The target is an O-glycosyl hydrolase from Paenibacillus: MKRKQFVNFNTMSDASIQWNSINCAFTGTKNVKFRYALDKDTRYLDVYVNGEKVMSDAPFEATGSWGTWGETTVQLPFKSEVNTLKVVTTGTEGPNIDKITVSAQ

The starting antibody Fv, numbered sequentially along each chain, is: VH: QVQLVQSGAEVKKPGASVKVSCKASGYNITVYSMNWMRQAPGQGLEWMGWIFYPMGKSKYADKFQGRVTFTLDTSISTAYMELSRLRSDDTAVYYCARSERSTDLSLAYWGQGTLVTVSS VL: DVVMTQSPLSLPVTLGQPASISCRSSQSLVDSSGNNWLHWYLQKPGQSPQLLIYKASNRASGVPDRFSGSGSGTDFTLKISRVEAEDVGVYYCMQRLHLPYTFGQGTKLEIK

Backbone model:
């Protein structure tokens, strides 16, 4: 069971962020916790794992200010060994994502 | 192609509950949110809320909070809306709907509607 | 809640003539990227609503080019350049930026 943490790019104005080196010992569903800030209004992200869309319009609720960090956790399907995780905004800015944390379910 | 097929019409008495089903085909129901709307006879559309299965989240419009529950049975690709403590003004056609594109949040795919009649 | 106000509520139109429907929101529907989260639907008699226009001005798949949408911020317009018999029904605008999502009261288009 492995926990991975990546420094995010904070490139949401560029429509996507991708994490390339998520290493898992076993195939299965993992908990992925996003640490993020969002001033107001819900923003939505598409989520891809290993190139497959696994969530459409995942809601990220406001945390109250760009200086207030909140968290949300999703369950995502990963394969053994190396995985990619990509989050995408299209046509809007997204939340400021600080990092993700991947853990066993 | 995406298709949403809802359960048949129901007649209920005040105080009862109703559970409307919405069977999805042509896509993976666990990837997209499912929205629920209703339309009272001769009236406009009203958004009731959504369920987003992958995050275990639901959002309910305030007027339905406490009386409505959205659930999803992924094994049969079916969403459910349950409305409790029914009143005569809950008589309406209930719709499920999904967006066409992930980022435009438009409700492009609608079920055929389910008439729920509440009368004594 | 964001109030969506449509005008007119009843729209009798002669076949072949243009039609215009206004939708005004009580709050801005533009996001920080400049998108307007306003959609238009047509509900034909006895049918479910169908998407016509998304994000103010984009025609949905299969929608004829006689339908167009315009506007920004709080004021939006749906236009039909030449009304056909199949256009009869109730038109709704919907905002999807602010929870709870809300619809206009509807505009009933009829052929006179």
């Amino acid at each position: 069971m492995k926990r991975k943490q990546f420094v995010n790019f904070n490139t949401m104005s560029d429509a996507s962020i991708q994490w390339n080196s998520i290493n898992c010992a076993f195939t299965g569903t993992k908990n992925v916790k996003f640490r993020y800030a969002l001033d107001k209004d819900t923003r939505y992200l598409d989520v891809y794992v290993n190139g497959e869309k696994v969530m459409s319009d995942a809601p990220f609720e406001a945390t109250g200010s760009w200086g207030t960090w909140g968290e949300t956790t999703v369950q995502l399907p990963f394969k053994s060994e190396v995985n990619t995780l990509k989050v995408v905004t299209t046509g809007t800015e997204g939340p400021n994502i600080d990092k993700i944390t991947v853990s066993a379910q | 192609q995406v298709q949403l097929v809802q359960s048949g019409a129901e007649v209920k008495k005040p105080g009862a509950s109703v559970k409307v089903s919405c069977k999805a085909s042509g896509y993976n129901i666990t990837v997209y949110s499912m929205n629920w709307m209703r339309q009272a006879p001769g009236q406009g559309l009203e958004w009731m809320g959504w369920i987003f299965y992958p995050m275990g989240k639901s959002k309910y419009a305030d007027k339905f909070q406490g009386r409505v529950t959205f659930t999803l049975d992924t094994s049969i690709s079916t969403a459910y809306m349950e409305l409790s403590r029914l009143r005569s003004d809950d008589t309406a056609v209930y719709y499920c709907a999904r967006s066409e594109r992930s980022t435009d949040l438009s409700l492009a795919y609608w079920g055929q509607g389910t008439l729920v009649t509440v009368s004594s | 809640d964001v109030v969506m106000t449509q005008s007119p509520l009843s729209l009798p139109v002669t076949l072949g003539q243009p039609a215009s429907i206004s939708c005004r929101s009580s709050q801005s529907l533009v996001d920080s990227s400049g998108n307007n989260w306003l959609h238009w639907y047509l509900q034909k008699p006895g049918q479910s609503p169908q998407l016509l226009i998304y994000k103010a001005s984009n025609r949905a798949s299969g929608v004829p080019d006689r339908f167009s949408g315009s506007g920004s911020g709080t004021d939006f317009t749906l236009k039909i350049s030449r009304v056909e018999a199949e256009d009869v029904g109730v038109y709704y605008c919907m905002q999807r930026l602010h929870l709870p999502y809300t619809f206009g009261q509807g505009t009933k288009l009829e052929i006179k």

All structures and outcomes here are computed predictions, and none has been checked by experiment.

Light-chain Trp37, a framework residue, rests against target Thr92, so what does Trp37Ser do? The swap is predicted to be neutral, and the start remains the working design. Serine makes no lasting contact, which suggests that the ring's contact with Thr92 contributes little.

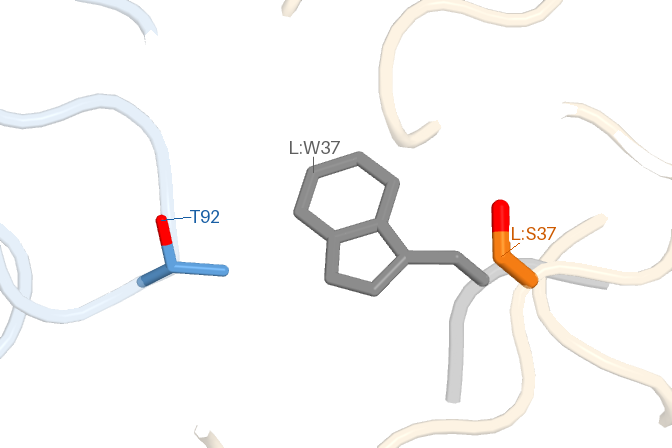
Light-chain Trp37Ser beside target Thr92, with the old side chain gray, the new one orange and the target blue. Here and below, any dashes link polar atoms that lie close in one sampled model; the text follows the consensus of the predictions, so the two can differ.

What about heavy-chain Trp50Gly/light-chain Asn35Leu, where the tryptophan lies against target Pro59 and the asparagine hydrogen-bonds to the backbone of target Gly91? The predicted effect is strongly negative, and the complex cannot be modelled reliably. Glycine has no ring to pack and leucine no polar side chain, so either loss could be responsible.

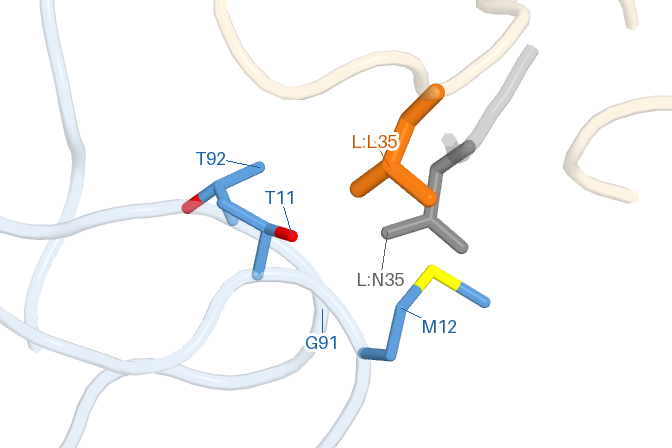
Light-chain Asn35Leu with target Thr11, Met12, Gly91 and Thr92.

Heavy-chain Phe52, in CDR-H2, covers the target stretch from Met55 to Pro59. What does adding a hydroxyl through Phe52Tyr do? Predicted affinity is higher, and this becomes the working design. Tyrosine keeps most of the packing and hydrogen-bonds to the backbone of target Ser56, Asp57 and Ala58, while heavy-chain Pro54 gains a backbone hydrogen bond with target Gln75. A ring with a polar tip probably suits this mix of nonpolar side chains and exposed backbone.

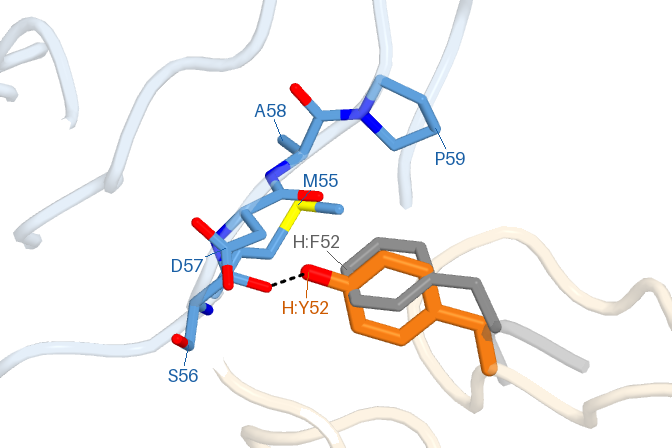
Heavy-chain Phe52Tyr along target Met55 to Pro59.

Can Tyr32Ile replace the CDR-H1 ring that heavy-chain Tyr32 lays against target Ser56? The swap is predicted to be strongly deleterious and is dropped. No dependable binding arrangement emerges, perhaps because a short, branched side chain cannot reproduce the ring's flat face and reach.

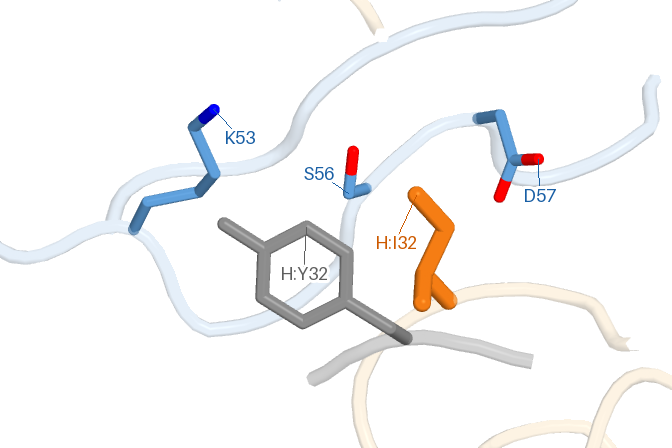
Heavy-chain Tyr32Ile with target Lys53, Ser56 and Asp57.

Heavy-chain Tyr53 grazes target Gln75. Does removing its hydroxyl with Tyr53Phe matter? Predicted affinity is about the same, so tyrosine stays. Phenylalanine makes the same faint contact, suggesting that this hydroxyl is dispensable.

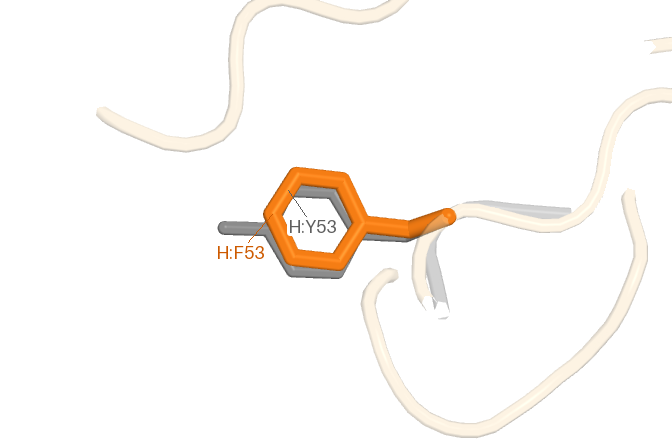
Heavy-chain Tyr53Phe, with no target residue near enough to draw.

How does heavy-chain Tyr52Met/Glu100Thr fare, given that the tyrosine packs and hydrogen-bonds along target Met55 to Pro59 and the glutamate brushes target Asp57? The predicted effect is negative. Methionine retains some packing but loses target Ala58 and the backbone hydrogen bonds, while threonine only skims target Ser56. The lost bonds are a likely cause, though neither swap is tested alone.

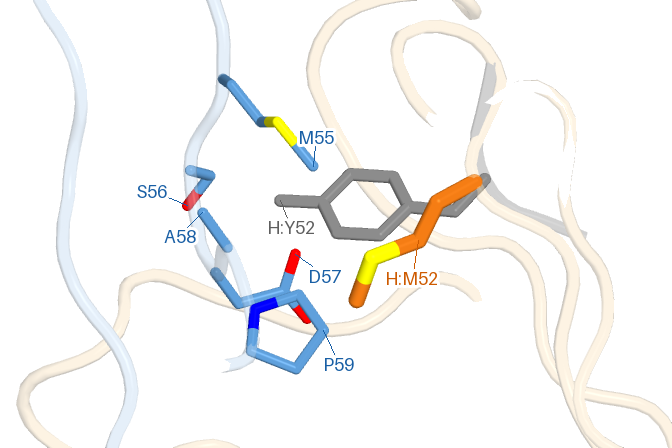
Heavy-chain Tyr52Met along target Met55 to Pro59.

In CDR-L1, light-chain Asp31 lightly touches target Thr92, and light-chain Ser32 hydrogen-bonds to target Arg43. What follows from Asp31Leu/Ser32Asn? Predicted affinity is lower. Leucine packs against target Thr92 and Glu93, and asparagine also meets Glu93, bonding through its own backbone. Further contacts form elsewhere, but they may not repay the loss of the Arg43 bond or of the aspartate's charge.

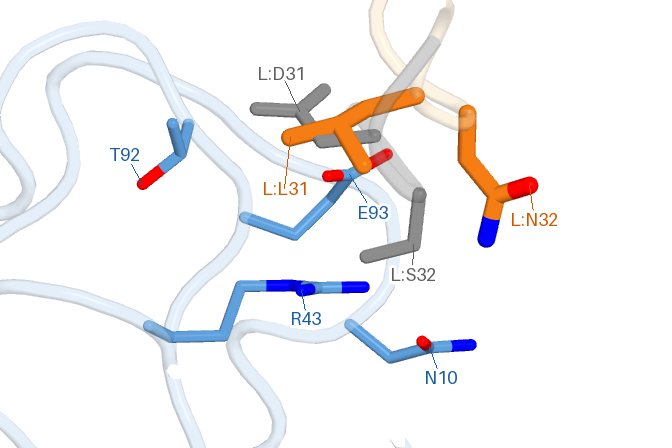
Light-chain Asp31Leu/Ser32Asn with target Asn10, Arg43, Thr92 and Glu93, the old binder overlaid on the new pose.

Heavy-chain Val31 nestles against target Lys53, Val54 and Met55 and pairs its backbone with target Ser56, while heavy-chain Tyr53 grazes target Gln75. What does Val31Tyr/Tyr53Gln do? This design is predicted to be strongly deleterious and yields no trustworthy complex. Tyrosine may be too bulky for the valine's place, although losing the ring at heavy-chain 53 could also matter.

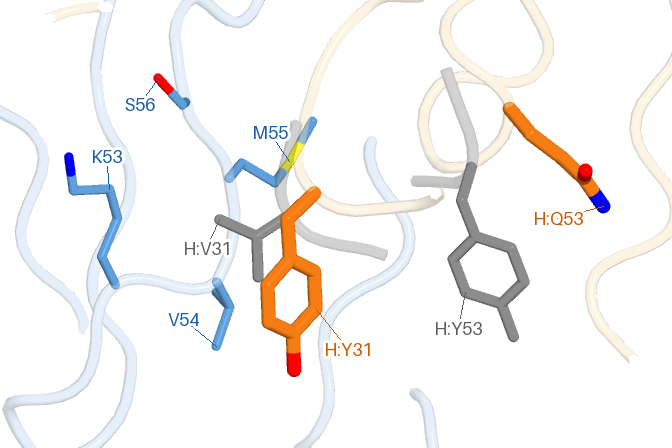
Heavy-chain Val31Tyr/Tyr53Gln with target Lys53 to Ser56.

What of heavy-chain Arg101Lys/light-chain Ser32Gly, where the CDR-H3 arginine skims target Asp57 and Thr90 and the serine bonds to target Arg43? Predicted affinity is far lower. Lysine keeps only a faint contact with Asp57, and glycine sits near target Asp41 and Arg43 without the hydrogen bond. The missing hydroxyl, a looser loop or the loss of arginine's broad charged tip could each contribute.

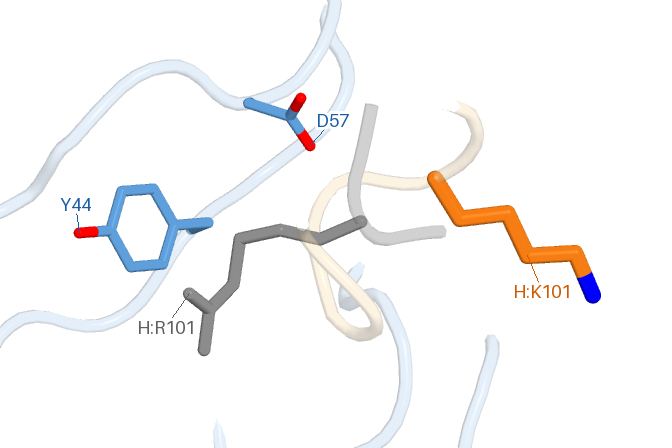
Heavy-chain Arg101Lys with target Tyr44 and Asp57.

Heavy-chain Gly56 just reaches target Gln75, and light-chain Leu29 has no stable target contact. Does heavy-chain Gly56Val/light-chain Leu29Val change anything? The predicted effect is positive, and both swaps join the working design. The heavy-chain valine merely brushes target Thr73, and the light-chain one stays off the target. Elsewhere, heavy-chain Trp50 and Pro54 gain packing against target Pro59 and Leu76 respectively, and light-chain Ser33 bonds to target Glu93, though heavy-chain Tyr52 loses its bond to target Ala58. The benefit may therefore come indirectly, from how the loops sit.

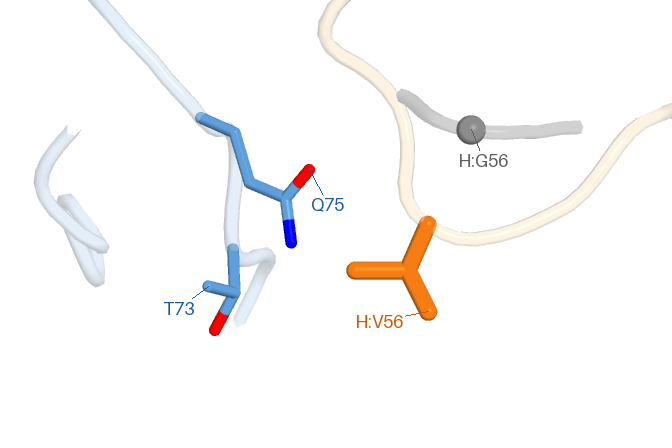
Heavy-chain Gly56Val with target Thr73 and Gln75.

With heavy-chain Val56 brushing target Thr73 and heavy-chain Leu105 lying against target Tyr44 and Asp57, how does Val56Gly/Leu105Tyr compare? It is predicted to be deleterious. Tyrosine bonds to target Asp46 and meets Asp57 and Thr90 but leaves Tyr44, and the recent contacts with target Leu76 and Glu93 disappear. Restoring glycine may matter as much as replacing leucine.

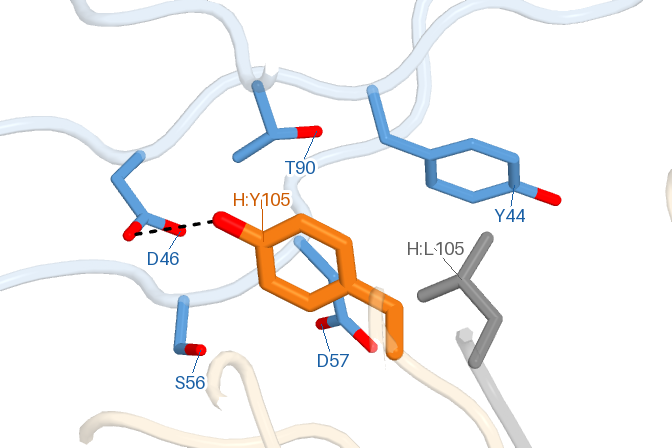
Heavy-chain Leu105Tyr with target Tyr44, Asp46, Ser56, Asp57 and Thr90.

Heavy-chain Val31 packs along target Lys53 to Met55, while heavy-chain Arg101 now sits near the like charge of that lysine. What happens with Val31Gln/Arg101Gln? The predicted effect is strongly negative. Heavy-chain Gln31 keeps the backbone bond to target Ser56 but packs only against Val54, and heavy-chain Gln101 makes only glancing contacts. Any relief of repulsion seems outweighed by poorer packing or by removing a positive charge near target Asp46 and Asp57.

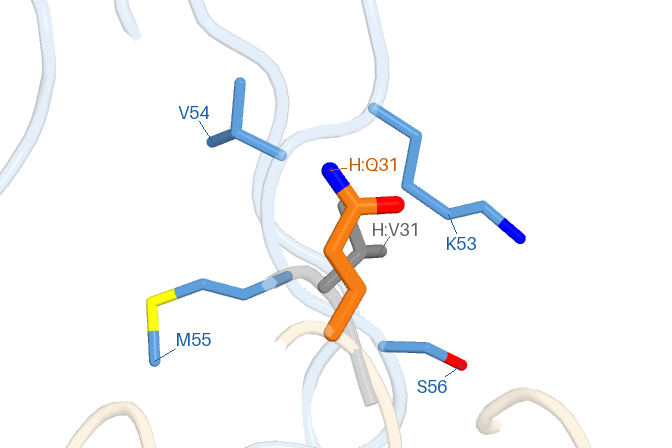
Heavy-chain Val31Gln with target Lys53 to Ser56.

What does heavy-chain Ser102Met/light-chain Leu99Tyr do, when neither old residue steadily touches the target? The pair is predicted to be neutral and is not kept. Methionine finds no partner and tyrosine only grazes target Thr42 and Glu61, so both positions appear peripheral.

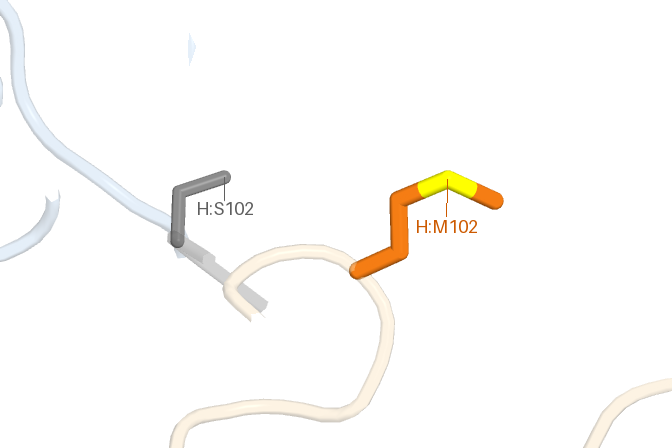
Heavy-chain Ser102Met, with the old binder overlaid on the new pose and no target residue near enough to draw.

Heavy-chain Pro54 touches target Met55 and Leu76 and shares a backbone bond with Gln75, while light-chain Leu97 rests on target Asp41. How does heavy-chain Pro54Phe/light-chain Leu97Tyr fare? Predicted affinity is lower. Phenylalanine extends the packing to target Val54 and Pro77, and tyrosine hydrogen-bonds to Asp41. However, light-chain Ser32, Ser33 and Trp37 lose their respective contacts with target Arg43, Glu93 and Tyr44, so the larger rings may gain locally by displacing the light chain.

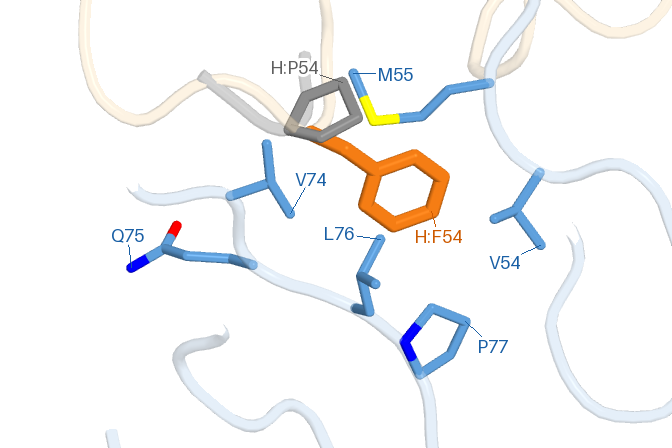
Heavy-chain Pro54Phe with target Val54, Met55 and Val74 to Pro77.

Heavy-chain Ser99 and Asp104, in CDR-H3, make no lasting target contact. What comes of Ser99Ile/Asp104Gly? The pair is predicted to be beneficial and is carried forward. Isoleucine only brushes target Asp57 and glycine has no steady partner, but heavy-chain Arg101 gains a salt bridge to Asp57, and heavy-chain Val31 adds packing against target Ser56. The swaps may reshape the loop, or removing the nearby acid may free the arginine to face the target.

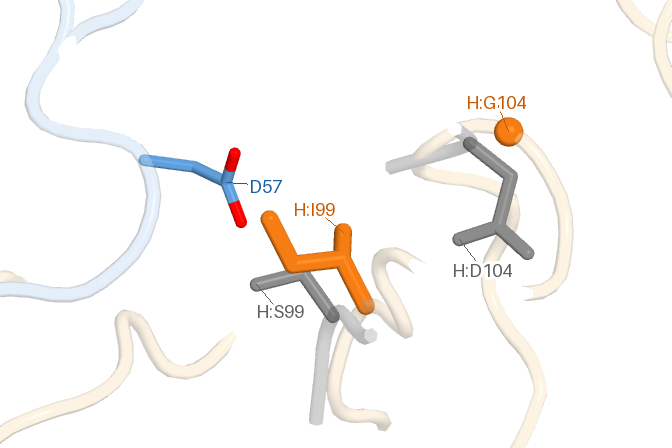
Heavy-chain Ser99Ile/Asp104Gly with target Asp57.

The best design combines heavy-chain Phe52Tyr/Gly56Val/Ser99Ile/Asp104Gly with light-chain Leu29Val, and its predicted affinity is far higher than that of the start: VH: QVQLVQSGAEVKKPGASVKVSCKASGYNITVYSMNWMRQAPGQGLEWMGWIYYPMVKSKYADKFQGRVTFTLDTSISTAYMELSRLRSDDTAVYYCARIERSTGLSLAYWGQGTLVTVSS VL: DVVMTQSPLSLPVTLGQPASISCRSSQSVVDSSGNNWLHWYLQKPGQSPQLLIYKASNRASGVPDRFSGSGSGTDFTLKISRVEAEDVGVYYCMQRLHLPYTFGQGTKLEIK

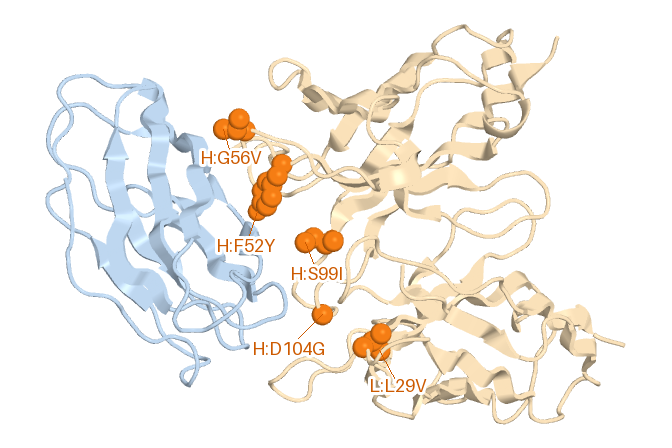
The whole final complex, with the target pale blue, the binder pale orange and side chains that differ from the start as orange spheres.

The predictions favor a binder that closely follows the target from Lys53 to Pro59. On the heavy chain, that means a compact valine at 31, an aromatic ring at 32, probably tryptophan at 50, and tyrosine at 52 to combine packing with hydrogen bonding to the backbone. Heavy-chain Pro54 meets target Gln75 and Leu76, heavy-chain Arg101 pairs with target Asp46 and Asp57, and heavy-chain Leu105 covers target Tyr44. Small polar serines at light-chain 32 and 33 bond to target Arg43 and Glu93. Among these preferences, only heavy-chain 32 and 52 rest on isolated swaps.

The predictions also favor keeping the paired swaps at the interface's edge, which seem to position these contacts. They argue against bulky or polar replacements for heavy-chain Val31, against removing the rings at heavy-chain 32 and 52, and against larger side chains whose new contacts come at the expense of existing ones.